Side-chain substitutions in a minibinder against Cbei_0205

The target is Cbei_0205, an uncharacterized protein from Clostridium beijerinckii, and the sequence used here may represent a single domain of it. All structures and binding outcomes described here come from computation, not from experiment.

Target sequence: MDRFNCILNDTEYIYYLKRNKKFEKDRKFCKHNLKHFLDVARIAQLINLEESLGFNKEIIYTTAILHDIGKSLQYENGTPHEISSWEISKEILHNYRYNEEEIEIIKQGILGHRDKKSENFAQLMYRADKLSRLCISCKSIDECNWGDEKKNFKIYY

Starting design, a 93-residue minibinder: LDEAAARLVGGGEEELLRAAREFEREVARRNRNRAYFPGFSKDEELNARYDEALALMVEFRRLERKYRRSGGDRRYLEAMAATLVEAERIVAQ

Co-folded model of the target and the binder:
Amino acid sequence: MDRFNCILNDTEYIYYLKRNKKFEKDRKFCKHNLKHFLDVARIAQLINLEESLGFNKEIIYTTAILHDIGKSLQYENGTPHEISSWEISKEILHNYRYNEEEIEIIKQGILGHRDKKSENFAQLMYRADKLSRLCISCKSIDECNWGDEKKNFKIYY
Amino acid sequence: LDEAAARLVGGGEEELLRAAREFEREVARRNRNRAYFPGFSKDEELNARYDEALALMVEFRRLERKYRRSGGDRRYLEAMAATLVEAERIVAQ
């Protein structure tokens, strides 16, 4: 977990995390902040353990904190956030000595986290992201334009 | 080219990068607390200066990548040094 914690103190990571916060300052819907990222990480690790999937904990946590880090670019210029999150992440991952095999797994998790047809590690991240949604306590639920399939009203983890 | 930036370039690539990493650790540390704890600091002028310094150090990293990909084009090295000097002066105001 040392590399994961180093990323939380990285200059570029902090910059983009703050940009997400700035663009979401007055957002009344789901936000893309560290709390959300850690919820995804913990849910993904619980699933990984309960289903004996055998994925590495640090890789799960690293993918979770990176998967939406590019959200500010989607607000700013419309670039899909999984693409921007990957572009930001590849530079950060090289700085913290992730090897090529680890980087490829993280890449697939970031790029596939929005796709229910994803497989293997990407499917784990997709499931965790969906299950992290707390629609049962959402103050803006009556104004939410998501279909019921994207919402989550039950606590599984 | 600013005289302070010229001195950094003249000191060589390794010295410039060492100075930048030392400064950006301080900028990142200062901004980390505000990133994770809304309202950590109430000094809005100082906060704005550190926000700008953080953005400049991200630009420094982008220039560094261009410098490496260009095979050492000195114009990127000069831009890196100028960016660091600007970031340092903003914080020191």
């Amino acid at each position: 977990m040392d590399r994961f914690n180093c990323i939380l103190n990285d200059t570029e990571y902090i910059y983009y995390l703050k940009r997400n916060k700035k663009f979401e300052k007055d957002r009344k819907f789901c936000k893309h902040n560290l709390k959300h990222f850690l919820d995804v990480a913990r849910i993904a690790q619980l699933i990984n353990l309960e289903e004996s999937l055998g994925f590495n904990k640090e890789i799960i946590y690293t993918t979770a904190i990176l998967h939406d880090i590019g959200k500010s670019l989607q607000y700013e210029n419309g670039t899909p956030h999984e693409i921007s999150s990957w572009e930001i992440s590849k530079e950060i991952l090289h700085n913290y000595r992730y090897n090529e095999e680890e980087i490829e797994i993280i890449k697939q998790g970031i790029l596939g986290h929005r796709d229910k047809k994803s497989e293997n590690f990407a499917q784990l991240m997709y499931r965790a992201d969906k299950l992290s949604r707390l629609c049962i306590s959402c103050k803006s639920i009556d104004e939410c334009n998501w279909g019921d399939e994207k919402k989550n009203f039950k606590i599984y983890y | 080219l600013d005289e302070a930036a010229a001195r950094l370039v003249g000191g060589g690539e390794e010295e410039l990068l060492r100075a930048a990493r030392e400064f950006e650790r301080e900028v990142a540390r200062r901004n980390r607390n505000r990133a994770y704890f809304p309202g950590f600091s109430k000094d809005e002028e100082l906060n704005a200066r550190y926000d700008e310094a953080l953005a400049l150090m991200v630009e420094f990293r982008r220039l560094e990548r261009k410098y490496r990909r260009s095979g050492g084009d000195r114009r990127y090295l000069e831009a890196m040094a100028a960016t660091l000097v600007e970031a340092e002066r903003i914080v020191a105001q």

The starting design rests its second and third helices on a largely helical face of the target. From helix 2, Glu24, Asn31 and Arg32 hydrogen-bond to target Thr11, Lys18 and Asn9 respectively, while Tyr36 lies against target Leu17 and Leu34. From helix 3, Asp51 forms a salt bridge with target Lys18, and Leu54, Ala55 and Val58 gather around target Tyr15. Farther along, binder Arg61 and Arg65 meet an acidic patch made of target Asp10, Glu12 and Glu91.

Each candidate is built on the current lead, the best design so far, and compared with it. The starting design holds that place first.

1. Ala35 to Leu and Asp51 to Glu alter two binder residues that meet target Lys18, the alanine by packing and the aspartate through a salt bridge. The modelled interface deteriorates sharply, and the pair is dropped. Glu51 keeps the bridge, but Leu35 only grazes target Leu8, and the binder shifts, losing the hydrogen bonds from Asn31 and Arg32. The larger side chains may not fit this arrangement, though neither can be blamed individually.

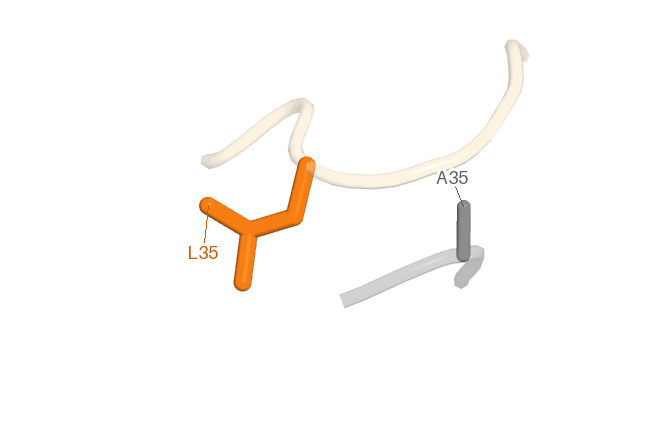
Ala35 to Leu, with the old binder laid onto the new pose; close-ups show old side chains in gray, new ones in orange and target residues in blue, though none is near enough to appear here. Throughout, dashed lines are the polar contacts of just the one model drawn; the text counts only contacts that most of the models share.

2. Glu24 to His replaces a helix 2 residue that hydrogen-bonds to target Thr11. The candidate scores about level with the current lead and is not kept. Histidine preserves the bond and adds packing against the threonine, while binder Arg32 and Leu54 lose touch with target Ile14. The gains and losses plausibly cancel.

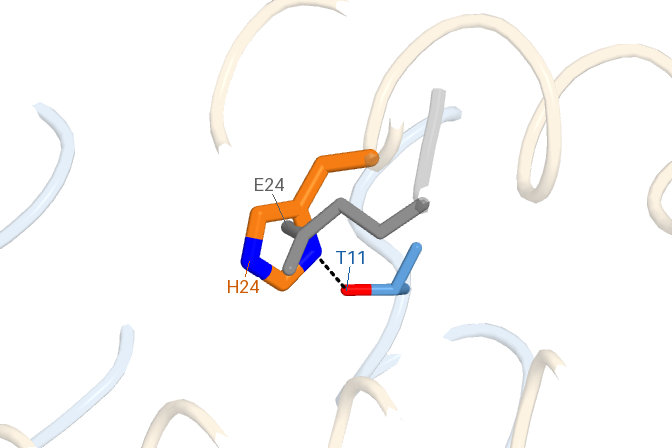
Glu24 to His beside target Thr11.

3. Arg34 to Tyr, Leu54 to Phe and Arg61 to Ala come together. Arg34 sits near target Lys18 and has a backbone hydrogen bond with Lys21, Leu54 contacts target Ile14 and Tyr15, and Arg61 pairs with target Asp10 and Glu12. The predicted effect is strongly negative, so the current lead stays. The binder cannot be placed reliably, leaving no new contacts to interpret. Lost salt bridges and crowding by the phenylalanine are both possible causes.

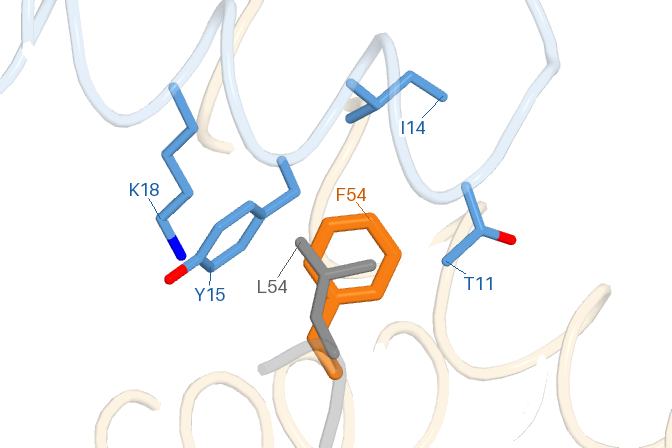
Leu54 to Phe among target Thr11, Ile14, Tyr15 and Lys18.

4. Ala28 to Thr changes a helix 2 residue in marginal contact with target Asn9, Thr11 and Ile14. The modelled interface improves, and this candidate becomes the current lead. Thr28 both hydrogen-bonds to target Thr11 and packs against it, although binder Leu54 loses contact with target Ile14. Threonine offers a hydroxyl and a methyl group on a short side chain, which probably lets it use space that alanine leaves empty.

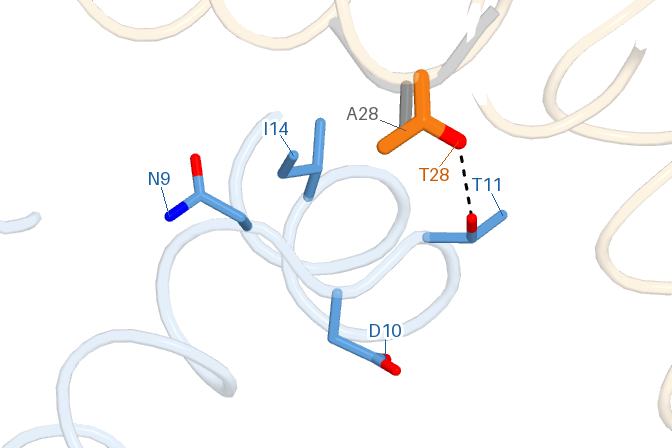
Ala28 to Thr with target Asn9, Asp10, Thr11 and Ile14.

5. Phe37 to Asn affects a binder loop residue with no lasting target contact. The substitution is predicted to be harmful and is discarded. Asn37 just reaches target Lys21, and binder Thr28 stops packing against target Thr11. The phenylalanine may help hold the loop and neighbouring helix in position, a way for a residue to matter without touching the target.

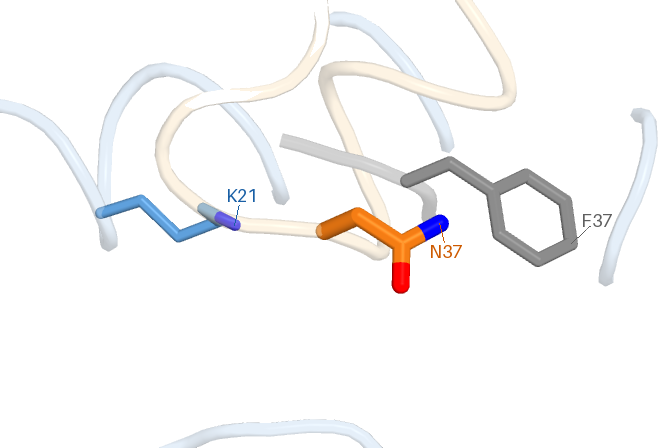
Phe37 to Asn near target Lys21.

6. Pro38 to Trp is paired with Leu54 to Glu. The loop proline brushes target Lys21, and the leucine rests on target Tyr15. This candidate scores far below the current lead and is set aside. Trp38 reaches target Lys21, Lys25 and Lys31, and Glu54 adds a salt bridge to target Lys18, but binder Thr28 loses its packing and Asn31 its hydrogen bond. Partly burying a charge, or removing a proline that stiffens the loop, may cost more than the new contacts return.

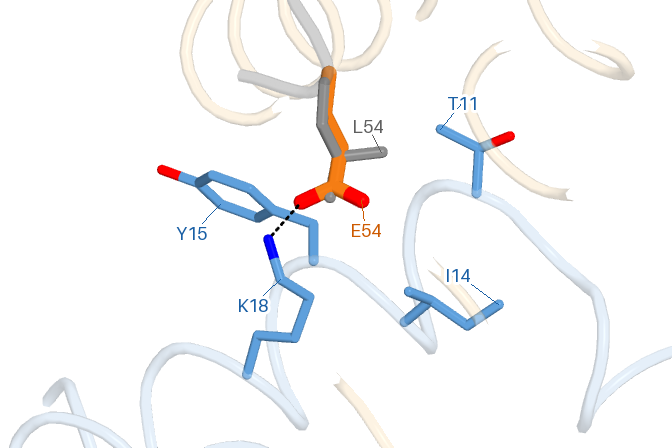
Leu54 to Glu among target Thr11, Ile14, Tyr15 and Lys18.

7. Glu24 to Asp shortens a side chain that bonds to and packs against target Thr11, while Ala35 to Leu enlarges one touching target Lys18. The predicted effect is slightly positive, and both enter the current lead. Asp24 retains the threonine contacts, and Leu35 spreads across target Ile14, Leu17 and Lys18. That broader nonpolar contact is a plausible source of the gain, though the substitutions are not tested separately. The same leucine sits quite differently in candidate 1.

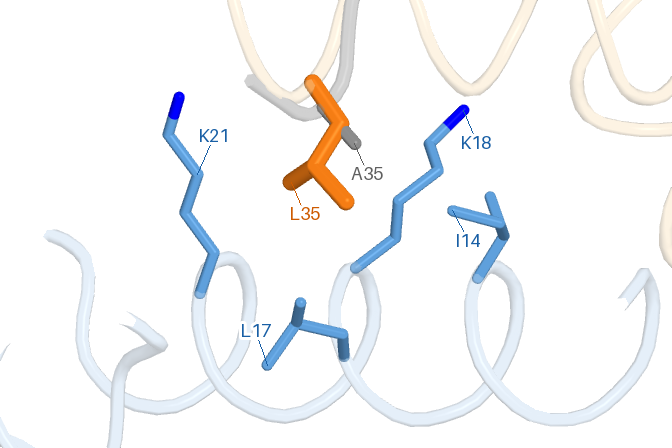
Ala35 to Leu with target Ile14, Leu17, Lys18 and Lys21.

8. Asp51 to Glu, now alone, lengthens the binder's salt-bridge partner for target Lys18. It is predicted to be harmless but brings no gain, so it is not kept. Glu51 maintains the bridge and also packs against the lysine, suggesting that either acid can reach. Both substitutions from candidate 1 are present here without penalty, so their effect apparently depends on the surrounding residues.

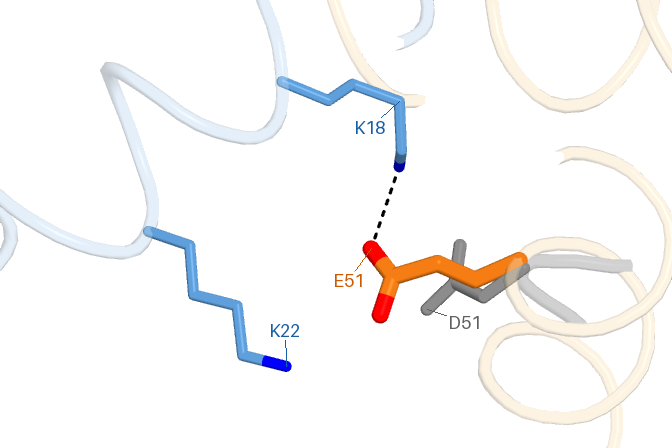
Asp51 to Glu near target Lys18 and Lys22.

9. Arg65 to Tyr replaces a helix 3 residue that forms salt bridges with target Glu12 and Glu91. The modelled interface deteriorates greatly, and the arginine stays. Tyr65 still lies against target Glu91 but cannot pair with either charge. Binder Arg62 picks up a bridge to target Glu12 without rescuing the result, which suggests that the acidic patch favors a positive charge at position 65 itself.

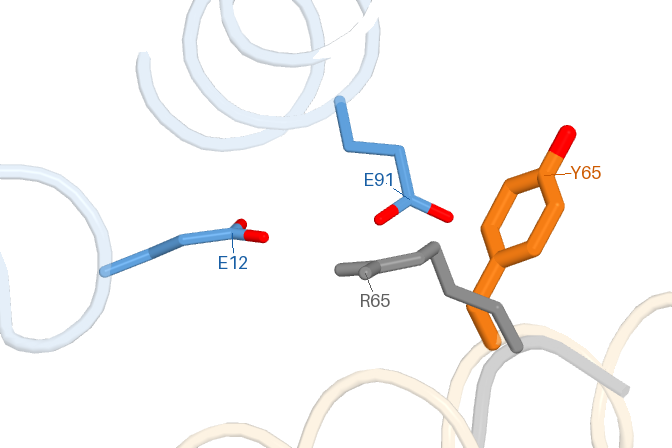
Arg65 to Tyr with target Glu12 and Glu91.

10. Arg34 to Leu, Tyr36 to Phe and Asp51 to Glu are combined. Arg34 sits near the like charge of target Lys18, which Asp51 bridges. Tyr36 hydrogen-bonds to the backbone of target Leu8 and contacts target Ile14, Leu17 and Leu34. The candidate scores above the current lead and replaces it. Binder Leu34 hardly touches the lysine, Glu51 keeps the bridge, and Phe36 retains both target leucines without the hydrogen bond. Binder Leu35 gains packing and a backbone hydrogen bond with target Lys21. Relief of charge repulsion is a likely contributor, but it is not isolated.

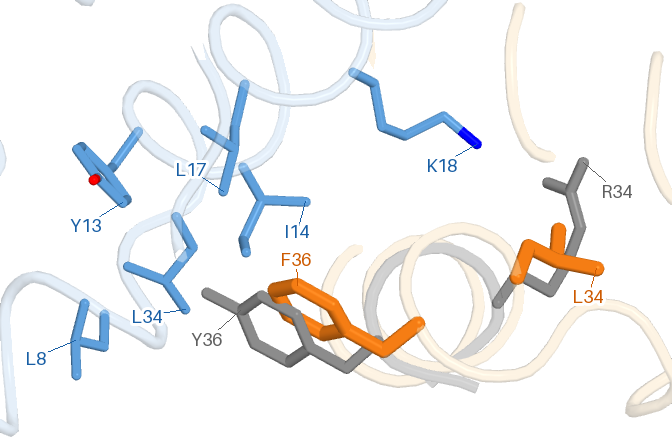
Tyr36 to Phe and Arg34 to Leu with target Leu8, Ile14, Leu17, Lys18 and Leu34.

11. Thr28 to Ser comes with Phe36 to Tyr. The threonine hydrogen-bonds to target Thr11 and packs against it and Ile14, while the phenylalanine lies on target Leu17 and Leu34. The modelled interface deteriorates slightly, and neither is carried forward. Tyr36 keeps the leucine contacts, whereas Ser28 trades the threonine's contacts for a bond to the backbone of target Asn9. The missing methyl group may explain the small loss.

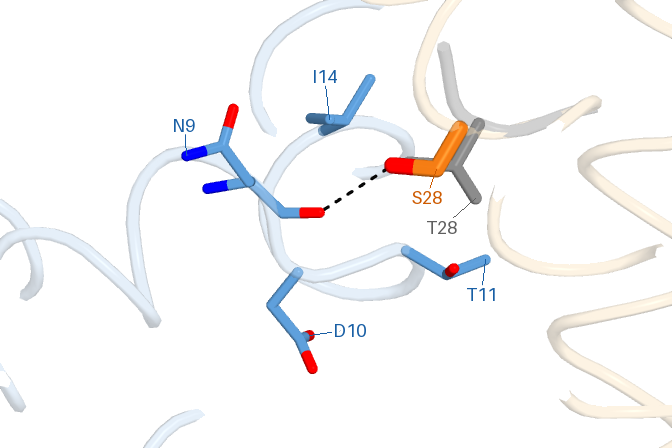
Thr28 to Ser with target Asn9, Asp10, Thr11 and Ile14.

12. Arg32 to Ile and Leu35 to Gln both fall on helix 2. The arginine bonds to target Asn9 and touches Ile14, and the leucine covers target Leu17, Lys18 and Lys21. Together they are predicted to be harmful, and the current lead stands. Ile32 still packs but loses the hydrogen bond, Gln35 packs only against target Lys18, and binder Phe36 slips off target Leu17. Either the lost polar bond or the reduced nonpolar cover could be responsible.

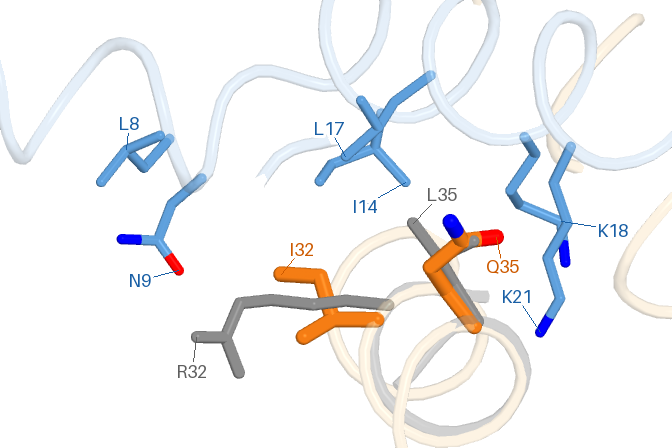
Leu35 to Gln and Arg32 to Ile with target Asn9, Ile14, Leu17, Lys18 and Lys21.

13. Binder Leu34 to Asp puts an acid where the leucine only skims target Lys18. The predicted effect is neutral, so leucine remains. Asp34 forms a salt bridge with that lysine and binder Glu51 gains one with target Lys22, while binder Arg69 loses its bridge to target Glu91. Surface charges already interact well with water, which may be why an extra pairing yields so little.

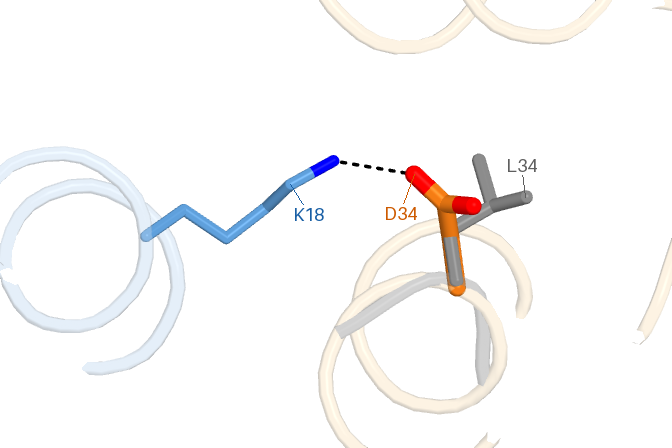
Binder Leu34 to Asp beside target Lys18.

14. Glu51 to Phe, Arg61 to Glu and Arg62 to Val change three charged residues of helix 3. Glu51 bridges to target Lys18, Arg61 engages target Asp10, Thr11 and Glu12, and Arg62 hydrogen-bonds to target Tyr16. The candidate scores far below the current lead and is dropped. The binder adopts a different pose, with Phe51 against target Phe23, Tyr75 and Glu76, Glu61 paired with target Lys18 and Lys22, and Val62 on target Tyr15. Disrupting the charge pattern probably removes what holds the helix in register.

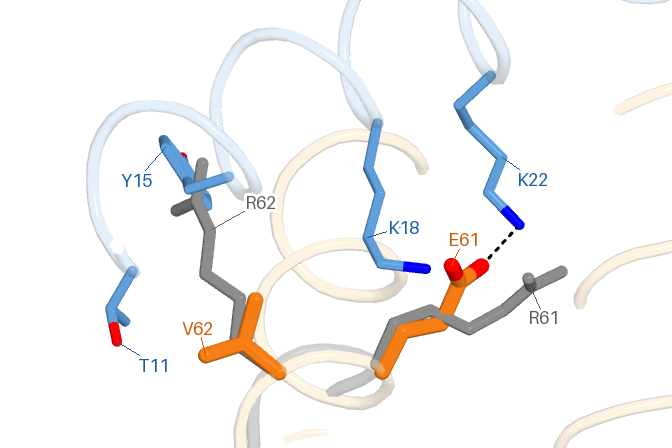
Arg61 to Glu and Arg62 to Val, with the old binder laid onto the new pose, near target Thr11, Tyr15, Lys18 and Lys22.

15. Phe36 to Tyr adds a hydroxyl to the ring on target Leu17 and Leu34, and Lys42 to Pro changes a loop residue with no persistent target contact. The modelled interface is essentially unchanged, and neither is adopted. Tyr36 bonds to the backbone of target Leu8, Pro42 stays out of the interface, and binder Asn31 and Leu35 lose hydrogen bonds. The hydroxyl appears optional.

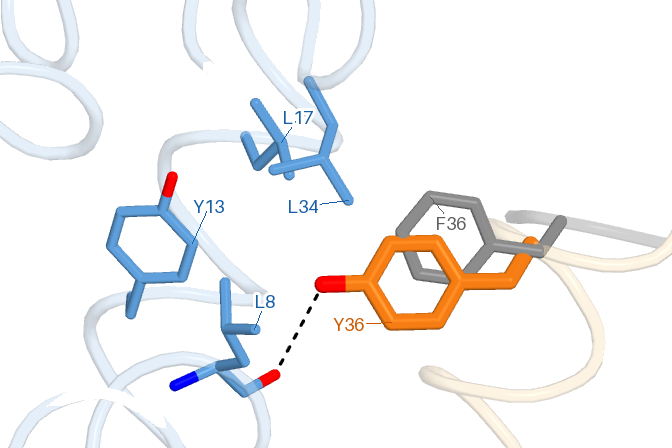
Phe36 to Tyr with target Leu8, Tyr13, Leu17 and Leu34.

16. Asn31 to Ser, Leu35 to Phe and Glu51 to Asp all involve partners of target Lys18, which they meet by hydrogen bond, packing and salt bridge respectively. The set is predicted to be harmless, without displacing the current lead. Ser31 loses the bond, Asp51 keeps the bridge, and Phe35 covers target Leu17, Lys18 and Lys21 as leucine does. Position 35 seems able to take another large nonpolar residue, and the asparagine's bond looks dispensable in this setting.

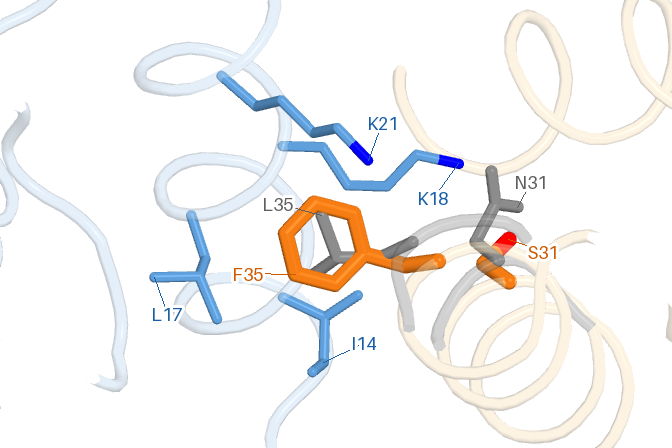
Leu35 to Phe and Asn31 to Ser with target Ile14, Leu17, Lys18 and Lys21.

17. Phe36 to Tyr is joined by Gly39 to Phe in the loop and Ala48 to Arg in helix 3. Of the three, only Phe36 has steady partners, target Leu17 and Leu34. The candidate scores on a par with the current lead, which is retained. Tyr36 bonds to the backbone of target Leu8 and contacts target Ile14 and Leu34. Phe39 and Arg48 find no lasting contact, so their added bulk probably does little for the interface.

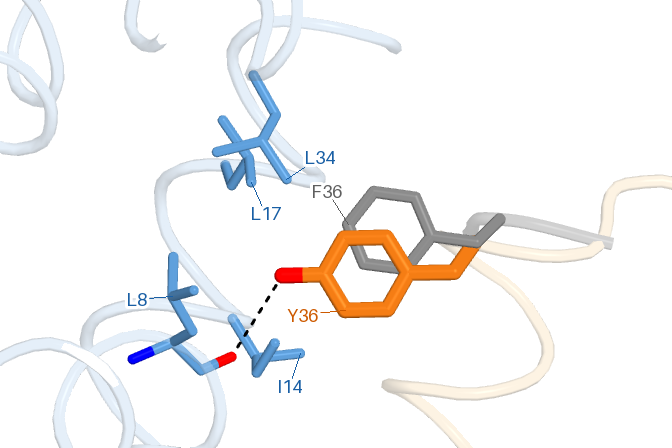
Phe36 to Tyr with target Leu8, Ile14, Leu17 and Leu34.

18. Arg32 to Gln, Glu51 to Asp and Arg69 to His are made together. Arg32 contacts target Asn9 and Ile14, Glu51 pairs with target Lys18, and Arg69 with target Glu91. The predicted effect is negligible, and none is kept. Gln32 preserves the arginine's contacts and adds a bond to the backbone of target Leu8, Asp51 bridges target Lys18 and Lys22, and His69 disengages. Position 32 may need hydrogen bonding more than charge, and the Arg69 bridge seems minor or compensated.

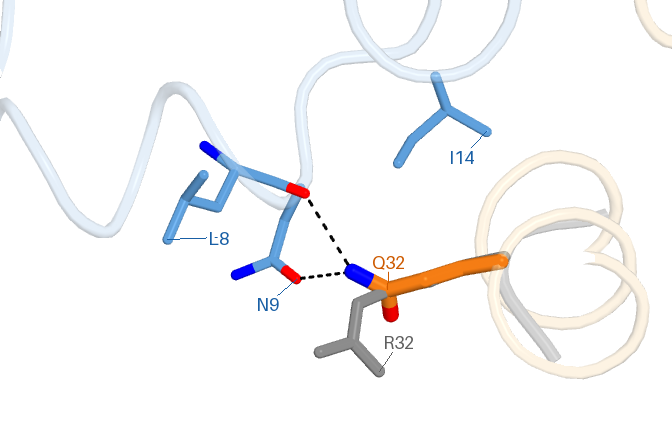
Arg32 to Gln with target Leu8, Asn9 and Ile14.

19. Asp24 to Asn removes the charge from a residue that bonds to and packs against target Thr11. The modelled interface holds about steady, and the current lead is unchanged. Asn24 makes the same contacts, consistent with a threonine hydroxyl being able to bond to either an amide or a carboxylate.

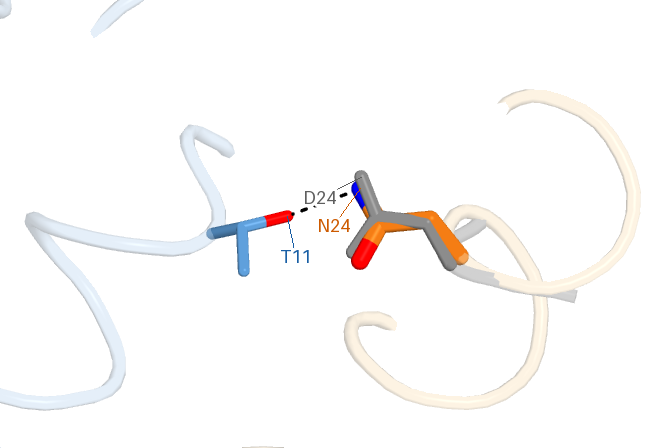
Asp24 to Asn beside target Thr11.

The best design overall is candidate 10, which scores far above the start and has a confidently predicted interface. It carries Glu24 to Asp, Ala28 to Thr, Arg34 to Leu, Ala35 to Leu, Tyr36 to Phe and Asp51 to Glu.

Final sequence: LDEAAARLVGGGEEELLRAAREFDREVTRRNRNLLFFPGFSKDEELNARYEEALALMVEFRRLERKYRRSGGDRRYLEAMAATLVEAERIVAQ

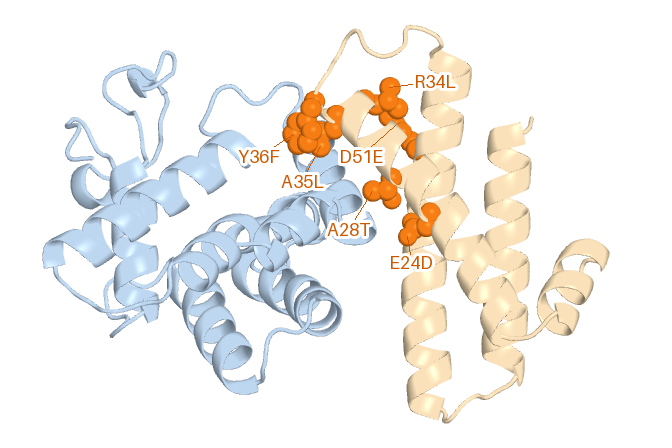
The whole final complex, with the target in pale blue, the binder in pale orange and side chains that differ from the start as orange spheres.

On binder helix 2, the predictions favor threonine at position 28, where it bonds to and packs against target Thr11; this is the only substitution that helps when tested alone. They also favor a large nonpolar residue at 35, leucine or phenylalanine, over target Leu17, Lys18 and Lys21, although leucine's fit depends on the rest of the design. Either phenylalanine or tyrosine serves at 36 against the target's leucines. Positions 24 and 32 accept more than one hydrogen-bonding side chain, and position 34, near target Lys18, does equally well with leucine or aspartate and may be better without a positive charge.

On binder helix 3, the predictions favor matched charges on either side of a nonpolar centre: aspartate or glutamate at 51 for target Lys18, Leu54 and Val58 against target Tyr15, and arginines at 61 and 65 facing the acidic patch. The evidence is cleanest for Arg65, since Leu54 and Arg61 change only alongside other residues and Val58 is never varied.

The predictions argue against removing those arginines or replacing binder Phe37 with asparagine and, less certainly, against a charged or bulkier residue at 54 or a polar one at 35. Extra hydrogen bonds and salt bridges bring little predicted benefit when existing contacts are lost in exchange.